This site on an HNH nuclease domain-containing protein poses a mixed chemical problem. Its helices and loops put nonpolar side chains among amides, charges and exposed backbone, so a binder has to cover greasy surface without stranding polar groups.

Target: MRHYNGRCVVSNFAVAEVLEAAHIVPFSEDTQLRDDPRNGLLLRRDLHSLFDALMLSIHHKTGQLHVAPVLDNSPYSKLKGKVIRHFADRQLLKTHFQVFANKWSMEL

Starting antibody Fv: VH: QVQLVQSGSELKKPGASVKVSCKASEYTFGSVGINWVKQAPGQGFEWMGWILIGYRQATYAQGFTGRFVFSLDTSVSTAYLQISSLKAEDTATYYCANQVDNYIQYWGQGTTVTVSS VL: DVVMTQTPPSLPVNPGEPASISCRSSQSLLNSNGKNNLHWYLQKPGQSPQLLIYKASNRASGVPDRFSGSGSGTDFTLKISWVEAEDVGVYFCSQKSYEFTTFGGGTKLEIK

The predicted pose of the binder on its target:
């Protein structure tokens, strides 16, 4: 996660004790992809949990953050549309976004 | 054409468990998940939830968040529904159904689970 | 939860006559792309359900032209321009415009 300068890609938060390396595509049986820095984002712990739960996603072409409708009355709704700078593989982000969109009945 | 073939009907006692399988006989372009639907005798459909093929993440409808577990084995193109601690009200026909886009495309033939003492 | 209200619950029809089934949702099913995620299924006696209409108005493959769907937002209609004996069964609407799928209560179509 050196590419991220010790900062959450969404919040820009830099307190290392609450930052986590999030896998974009969970390959628990593939140790090589698990360690691929392009299959990772540095996220604040709460945002990591939401990303893994498919309640946040980053569009692979626009870089815009999408937030699930269930969070519309939360502080997380203010993150909608924020353009995220990342070093992740665009195809891996596309996979995550497609599953996210299907979960929440959003258009791809 | 895609077929969803479910395991055979089962007679169970209260407190037992059952695991219903749902095998896709051909692969389905565009399938995003497998739905599970309950139809109690003489009743309509009750959506139990679905499991997303991507990420294998299950979503459970309210009322199905406890004793019900969805899983996938992608190596054999098979989805599973496990019901533990069976109760009389679990007596029903259970359907798996593939989803494309935002609609169900094909339904399995159904598996009838009968729970009686 | 999105509640789907389907009317009538029973629909006896003479052969060759039209039939109409209504489905109303408690929330709009129109998404941001202008399409309605409202679908219709038929469960013939002793069979599993089959898809008839998807996204309010699109006939599934193999469904005869006498079946049509219409409506938008909260009010939807399935029409059979003339009923044949093979059309008997229970018709269900469903929605997936939100996280959860919900079904209407069903309409049993019978030949008089």
């Amino acid at each position: 996660m050196r590419h991220y300068n010790g900062r959450c890609v969404v919040s820009n938060f830099a307190v290392a004790e609450v930052l986590e390396a999030a896998h974009i595509v969970p390959f628990s049986e593939d140790t090589q992809l698990r360690d691929d820095p392009r299959n990772g984002l540095l996220l604040r712990r709460d945002l990591h949990s939401l990303f893994d739960a498919l309640m946040l996603s980053i569009h692979h072409k626009t870089g815009q953050l999408h937030v699930a409708p269930v969070l519309d009355n939360s502080p997380y709704s203010k993150l909608k549309g924020k353009v995220i700078r990342h070093f992740a593989d665009r195809q891996l982000l596309k996979t995550h976004f497609q599953v996210f969109a299907n979960k929440w009945s959003m258009e791809l | 054409q895609v077929q969803l073939v479910q395991s055979g009907s089962e007679l169970k006692k209260p407190g037992a468990s059952v695991k219903v399988s749902c095998k896709a006989s051909e692969y389905t372009f565009g399938s995003v998940g497998i739905n599970w639907v309950k139809q109690a005798p003489g009743q309509g459909f009750e959506w139990m939830g679905w499991i997303l093929i991507g990420y294998r993440q299950a979503t459970y409808a309210q009322g199905f968040t406890g004793r019900f577990v969805f899983s996938l084995d992608t190596s054999v193109s098979t989805a599973y529904l496990q019901i533990s601690s069976l109760k009389a009200e679990d007596t029903a026909t259970y359907y798996c159904a593939n989803q494309v886009d935002n609609y169900i495309q094909y339904w399995g033939q159904g598996t009838t689970v009968t729970v009686s003492s | 939860d999105v509640v789907m209200t389907q009317t009538p619950p029973s629909l006896p029809v003479n052969p060759g006559e039209p039939a109409s089934i209504s489905c109303r949702s408690s929330q709009s099913l129109l998404n941001s792309n202008g399409k309605n995620n409202l679908h219709w299924y038929l469960q013939k006696p002793g069979q599993s359900p089959q898809l008839l209409i998807y996204k309010a108005s699109n006939r599934a493959s193999g469904v005869p032209d006498r079946f049509s769907g219409s409506g938008s937002g909260t009010d939807f209609t399935l029409k059979i321009s003339w009923v044949e004996a093979e059309d008997v069964g229970v018709y269900f609407c469903s929605q997936k415009s939100y996280e959860f799928t919900t079904f209407g209560g069903g309409t049993k179509l019978e030949i008089k």

All structures and binding effects described here are computed, and none is measured. Binder residues carry H: or L: for the heavy or light chain and are numbered sequentially along each; residues without a prefix belong to the target. The parent is the best design so far.

## Variant 1: L:Y98Q

If L:Y98Q is made, the Fv is predicted to bind about equally well. This position hydrogen bonds to S105 through its backbone, which glutamine does just as tyrosine does. An added contact with P69 brings no clear gain, so the parent stays.

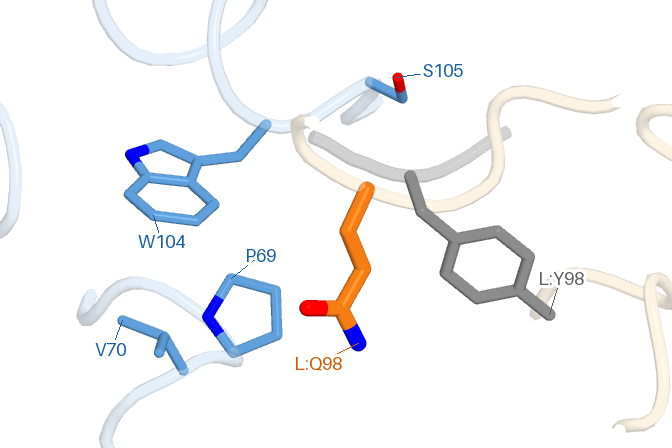
L:Y98Q is shown with the old side chain gray, the new one orange, and target residues P69, V70, W104 and S105 blue. Only one of the repeated predictions is pictured each time, with dashes for its possible hydrogen bonds; the discussion ignores those that don't recur across predictions.

## Variant 2: H:Y55I/L:N31H

Versus the parent, H:Y55I/L:N31H is predicted to be a much weaker binder. H:Y55 lies against P26, H96 and V99 and hydrogen bonds to the I24 backbone, while L:N31 bonds to E107. Isoleucine lacks tyrosine's reach and hydroxyl, but the variant cannot be placed reliably, and either substitution could be responsible.

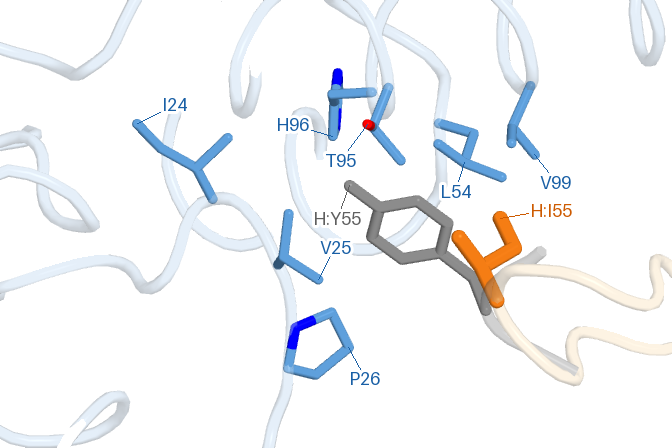
H:Y55I is overlaid on the parent's pose beside I24, P26, H96 and V99.

## Variant 3: L:N33R/L:K96Y

The Fv bearing L:N33R/L:K96Y is expected to stick far less well than the parent. L:N33 hydrogen bonds to E107, and L:K96 to S105 and the backbone of N102 and K103. No dependable complex emerges for the variant. A rigid ring may be a poor substitute for lysine's flexible donor, though the arginine could also hurt.

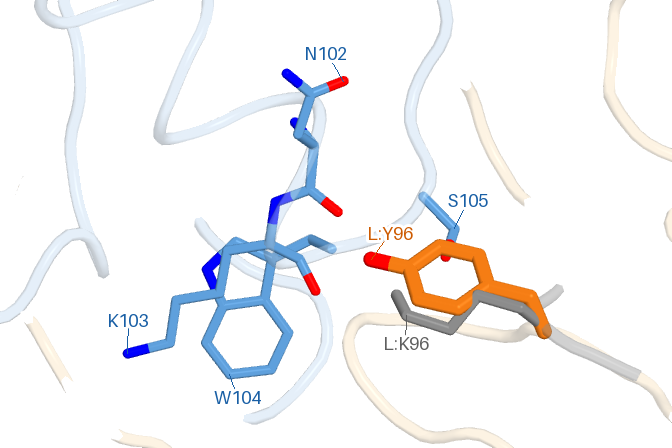
L:K96Y is overlaid on the parent's pose near N102, K103, W104 and S105.

## Variant 4: H:W50H/L:E99V

Make H:W50H/L:E99V, and predicted binding falls sharply. In the parent, H:W50 rests on N102 and L:E99 on W104. Both replacements are smaller and might leave gaps, but the modelled arrangement is too uncertain to show that.

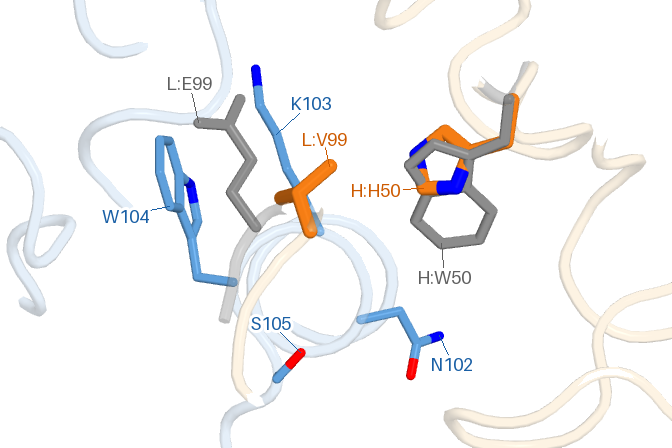
H:W50H/L:E99V is overlaid on the parent's pose with N102, K103, W104 and S105.

## Variant 5: H:G54V/L:N37F

Against the parent, H:G54V/L:N37F is computed to be a much stronger binder. L:N37 has no steady target contact, whereas phenylalanine reaches S105 and M106. H:54 only grazes the target, at V99 before and V25 and P26 afterward. Elsewhere, H:V32 gains contact with V99, and H:Q99 and the H:D101 backbone bond to N102, while H:L52 leaves K103.

A ring filling unused space is the likelier explanation, although neither substitution is tested alone. Both carry forward into the new parent.

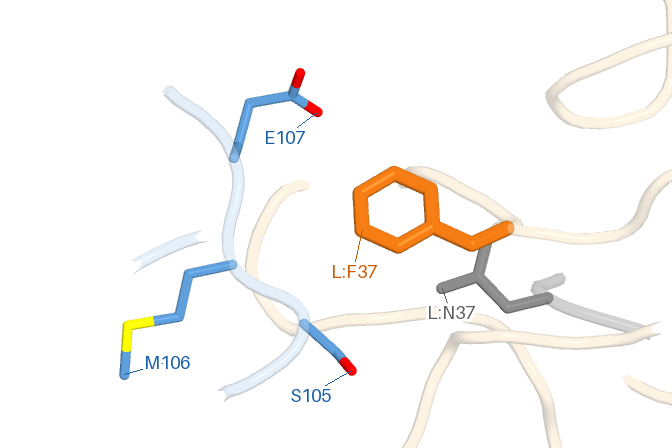
L:N37F is shown beside S105, M106 and E107.

## Variant 6: H:Y55R/H:V100I

With H:Y55R/H:V100I, the Fv is predicted to hold the target far more weakly than the parent does. H:Y55 now touches L54 as well as its earlier partners, and this largely nonpolar patch probably suits a charge poorly. H:V100 only brushes N102. Without a trustworthy structure for the variant, the new contacts are unknown.

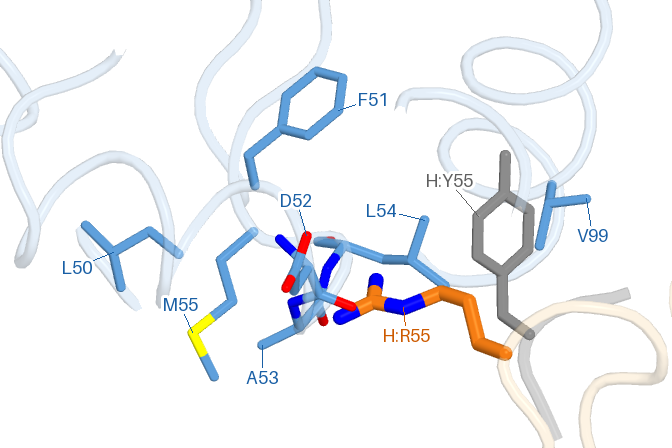
H:Y55R is overlaid on the parent's pose near D52, A53, L54 and V99.

## Variant 7: H:W50Q

If H:W50Q is made, binding is expected to weaken. Tryptophan presses against N102 and K103, which glutamine hardly reaches. H:L52 regains K103, but H:Q99 and H:N102 lose their hydrogen bonds to target N102, and H:N102 comes off S105. The broad indole may therefore also support neighbouring CDR-H3 contacts.

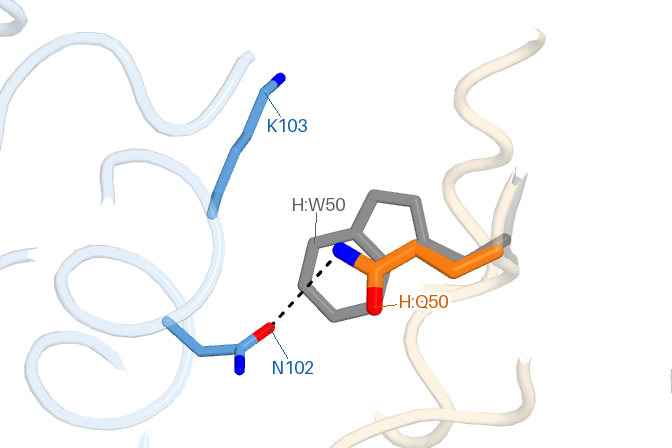
H:W50Q is shown with N102 and K103.

## Variant 8: H:Y55L/L:Y98F

Compared with the parent, H:Y55L/L:Y98F is modelled as a far weaker binder, with no reliable bound geometry. L:Y98 bonds to S105 through its backbone and has already tolerated glutamine, so suspicion falls on H:Y55L. Leucine is nonpolar but offers neither a flat ring nor a hydroxyl for the I24 backbone.

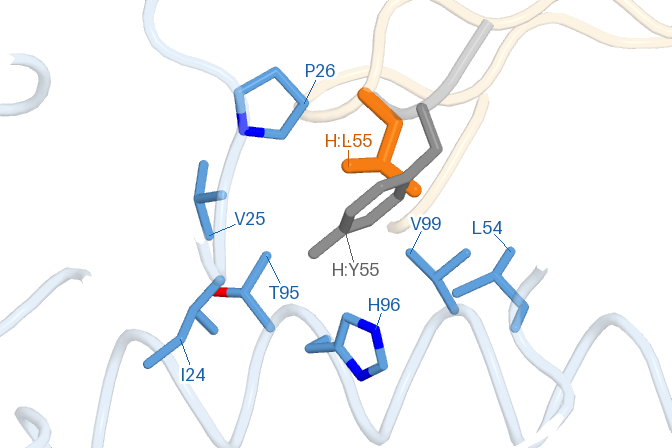
H:Y55L is shown among I24, P26, L54, H96 and V99.

## Variant 9: L:N33D/L:Y98R

The Fv bearing L:N33D/L:Y98R is predicted to stick about as well as the parent. L:33 still lies against E107, and arginine keeps the backbone bond to S105, again suggesting that the L:98 side chain matters little. L:S32 gains a bond to E107, while H:V32 loses V99 and both H:W50 and H:Q99 lose their interactions with N102. The parent stays.

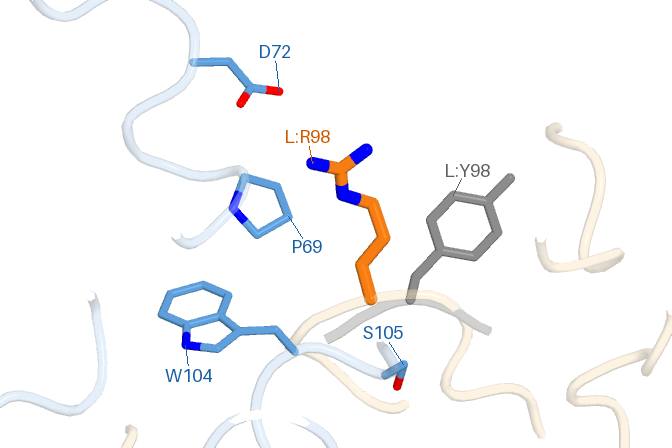
L:Y98R is shown near P69, D72, W104 and S105.

## Variant 10: H:L52Y/H:Y55K

Introduce H:L52Y/H:Y55K, and computed binding drops steeply. Both original residues cover V99, with H:Y55 spanning the surrounding patch. Extra bulk at H:52 and a charge at H:55 could each disturb that fit, but the variant yields no convincing complex to inspect.

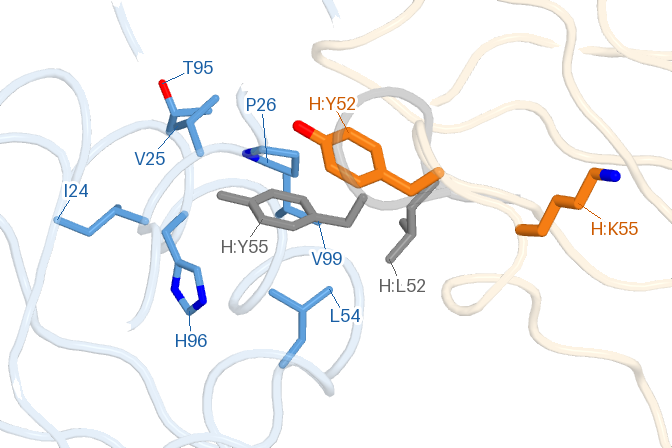
H:L52Y/H:Y55K is overlaid on the parent's pose beside I24, P26, L54, H96 and V99.

## Variant 11: H:N102F

Versus the parent, H:N102F is predicted to be the stronger binder. This CDR-H3 asparagine contacts target N102 and S105 and hydrogen bonds to the M106 backbone. Phenylalanine gives up that bond, keeps its own backbone bond to N102, and extends the packing to A101 and E107. Wider coverage plausibly outweighs the lost polar contact.

Nearby, L:K35 gains a salt bridge to E107, and L:N33 shifts its packing from E107 to L108 while bonding to the E107 backbone. H:W50 and H:D101 lose interactions with N102. This variant becomes the parent.

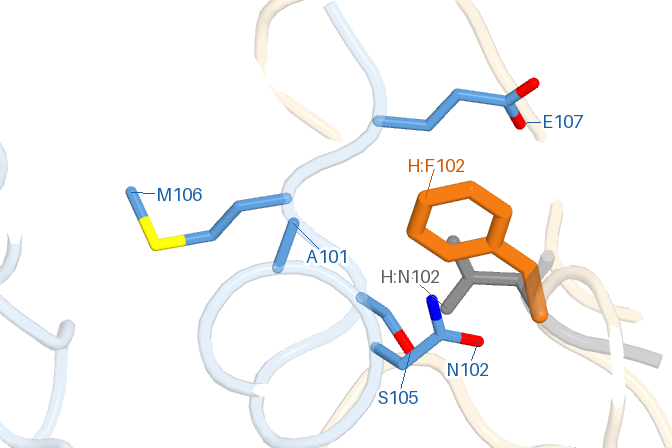
H:N102F is shown with target A101, N102, S105, M106 and E107.

## Variant 12: H:W50Y

Carrying H:W50Y, the Fv is expected to stick much less well than the parent. Tryptophan sits against K103, which tyrosine only skims. Hydrogen bonds from H:F102 to N102 and from L:K35 to L108 disappear, although L:K96 gains one to S105. As with glutamine, a smaller side chain seems unable to fill this space, even when aromatic.

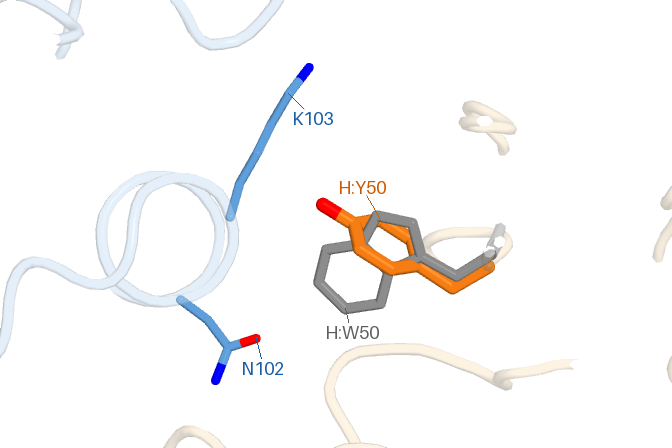
H:W50Y is shown beside N102 and K103.

## Variant 13: H:Y55L/H:F102P

If H:Y55L/H:F102P is made, predicted binding is far worse. The pair removes both the ring beside P26 and V99 and the ring between A101 and E107. Proline also lacks a backbone NH and restricts loop shape. The variant has no credible placement, so these effects cannot be separated.

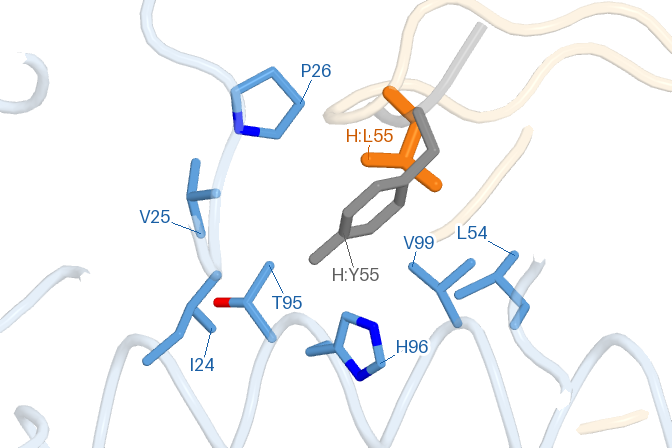
H:Y55L is shown near I24, P26, L54, H96 and V99.

## Variant 14: H:L52K/H:F102Y

Next to the parent, H:L52K/H:F102Y is computed to be much weaker. Lysine keeps leucine's V99 contact and adds L54, bringing a charge to nonpolar surface. Tyrosine keeps phenylalanine's packing and reaches M106, bonding to its backbone, but loses the bond to N102.

L:N33 and L:K35 lose their holds on L108, and L:F37 on E107, while new hydrogen bonds form elsewhere. The contacts alone do not explain so large a drop; burying the charge or the hydroxyl might.

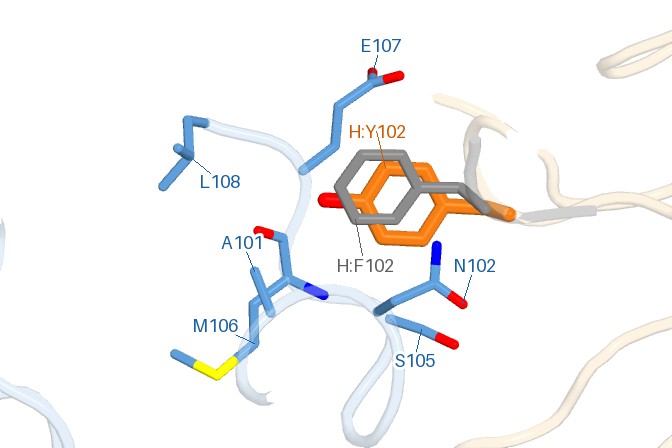
H:F102Y is shown with A101, N102, S105, M106, E107 and L108.

## Variant 15: H:F102V/L:S97T

The Fv bearing H:F102V/L:S97T is predicted to stick far less well than the parent. Valine retains only S105 of the ring's partners, while L:97 is marginal to the interface either way. H:Q99 loses its bond to N102, and L:N33 and L:K35 release L108, despite gains at L:K96 and L:E99. Lost coverage at H:102 is the likelier cause.

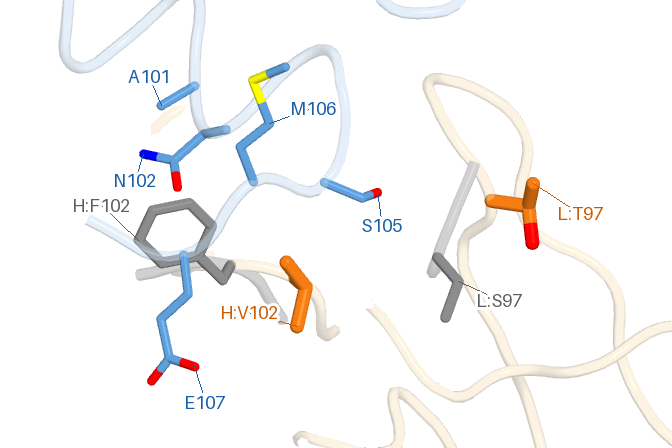
H:F102V/L:S97T is shown near A101, N102, S105, M106 and E107.

## What this target wants

The best design carries H:G54V/H:N102F/L:N37F and is predicted to bind far better than the starting Fv.

Final sequence: VH: QVQLVQSGSELKKPGASVKVSCKASEYTFGSVGINWVKQAPGQGFEWMGWILIVYRQATYAQGFTGRFVFSLDTSVSTAYLQISSLKAEDTATYYCANQVDFYIQYWGQGTTVTVSS VL: DVVMTQTPPSLPVNPGEPASISCRSSQSLLNSNGKNFLHWYLQKPGQSPQLLIYKASNRASGVPDRFSGSGSGTDFTLKISWVEAEDVGVYFCSQKSYEFTTFGGGTKLEIK

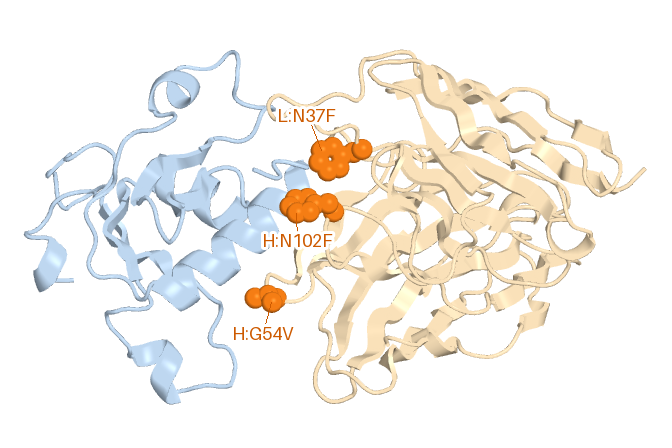
The final complex shows the target in pale blue and the binder in pale orange, with side chains that differ from the start as orange spheres.

The predictions favor broad, nonpolar rings against the target's C-terminal stretch: phenylalanine at H:102 and probably at L:37, whose gain comes only together with H:G54V. They also favor tryptophan at H:50 against K103. Around V99, they point to keeping H:L52 and H:Y55, whose ring covers the patch while it bonds to I24, although every replacement at these positions comes with a second substitution.

Polar partners surround this packing in the model. H:Q99 bonds to N102, L:K96 to K103 and S105, and L:K35 and L:K55 pair with E107. L:98 appears tolerant, accepting glutamine or arginine. The predictions argue against shrinking H:W50 and, less directly, against putting charge at H:52 or H:55 or trading the rings at H:55 and H:102 for smaller aliphatic side chains.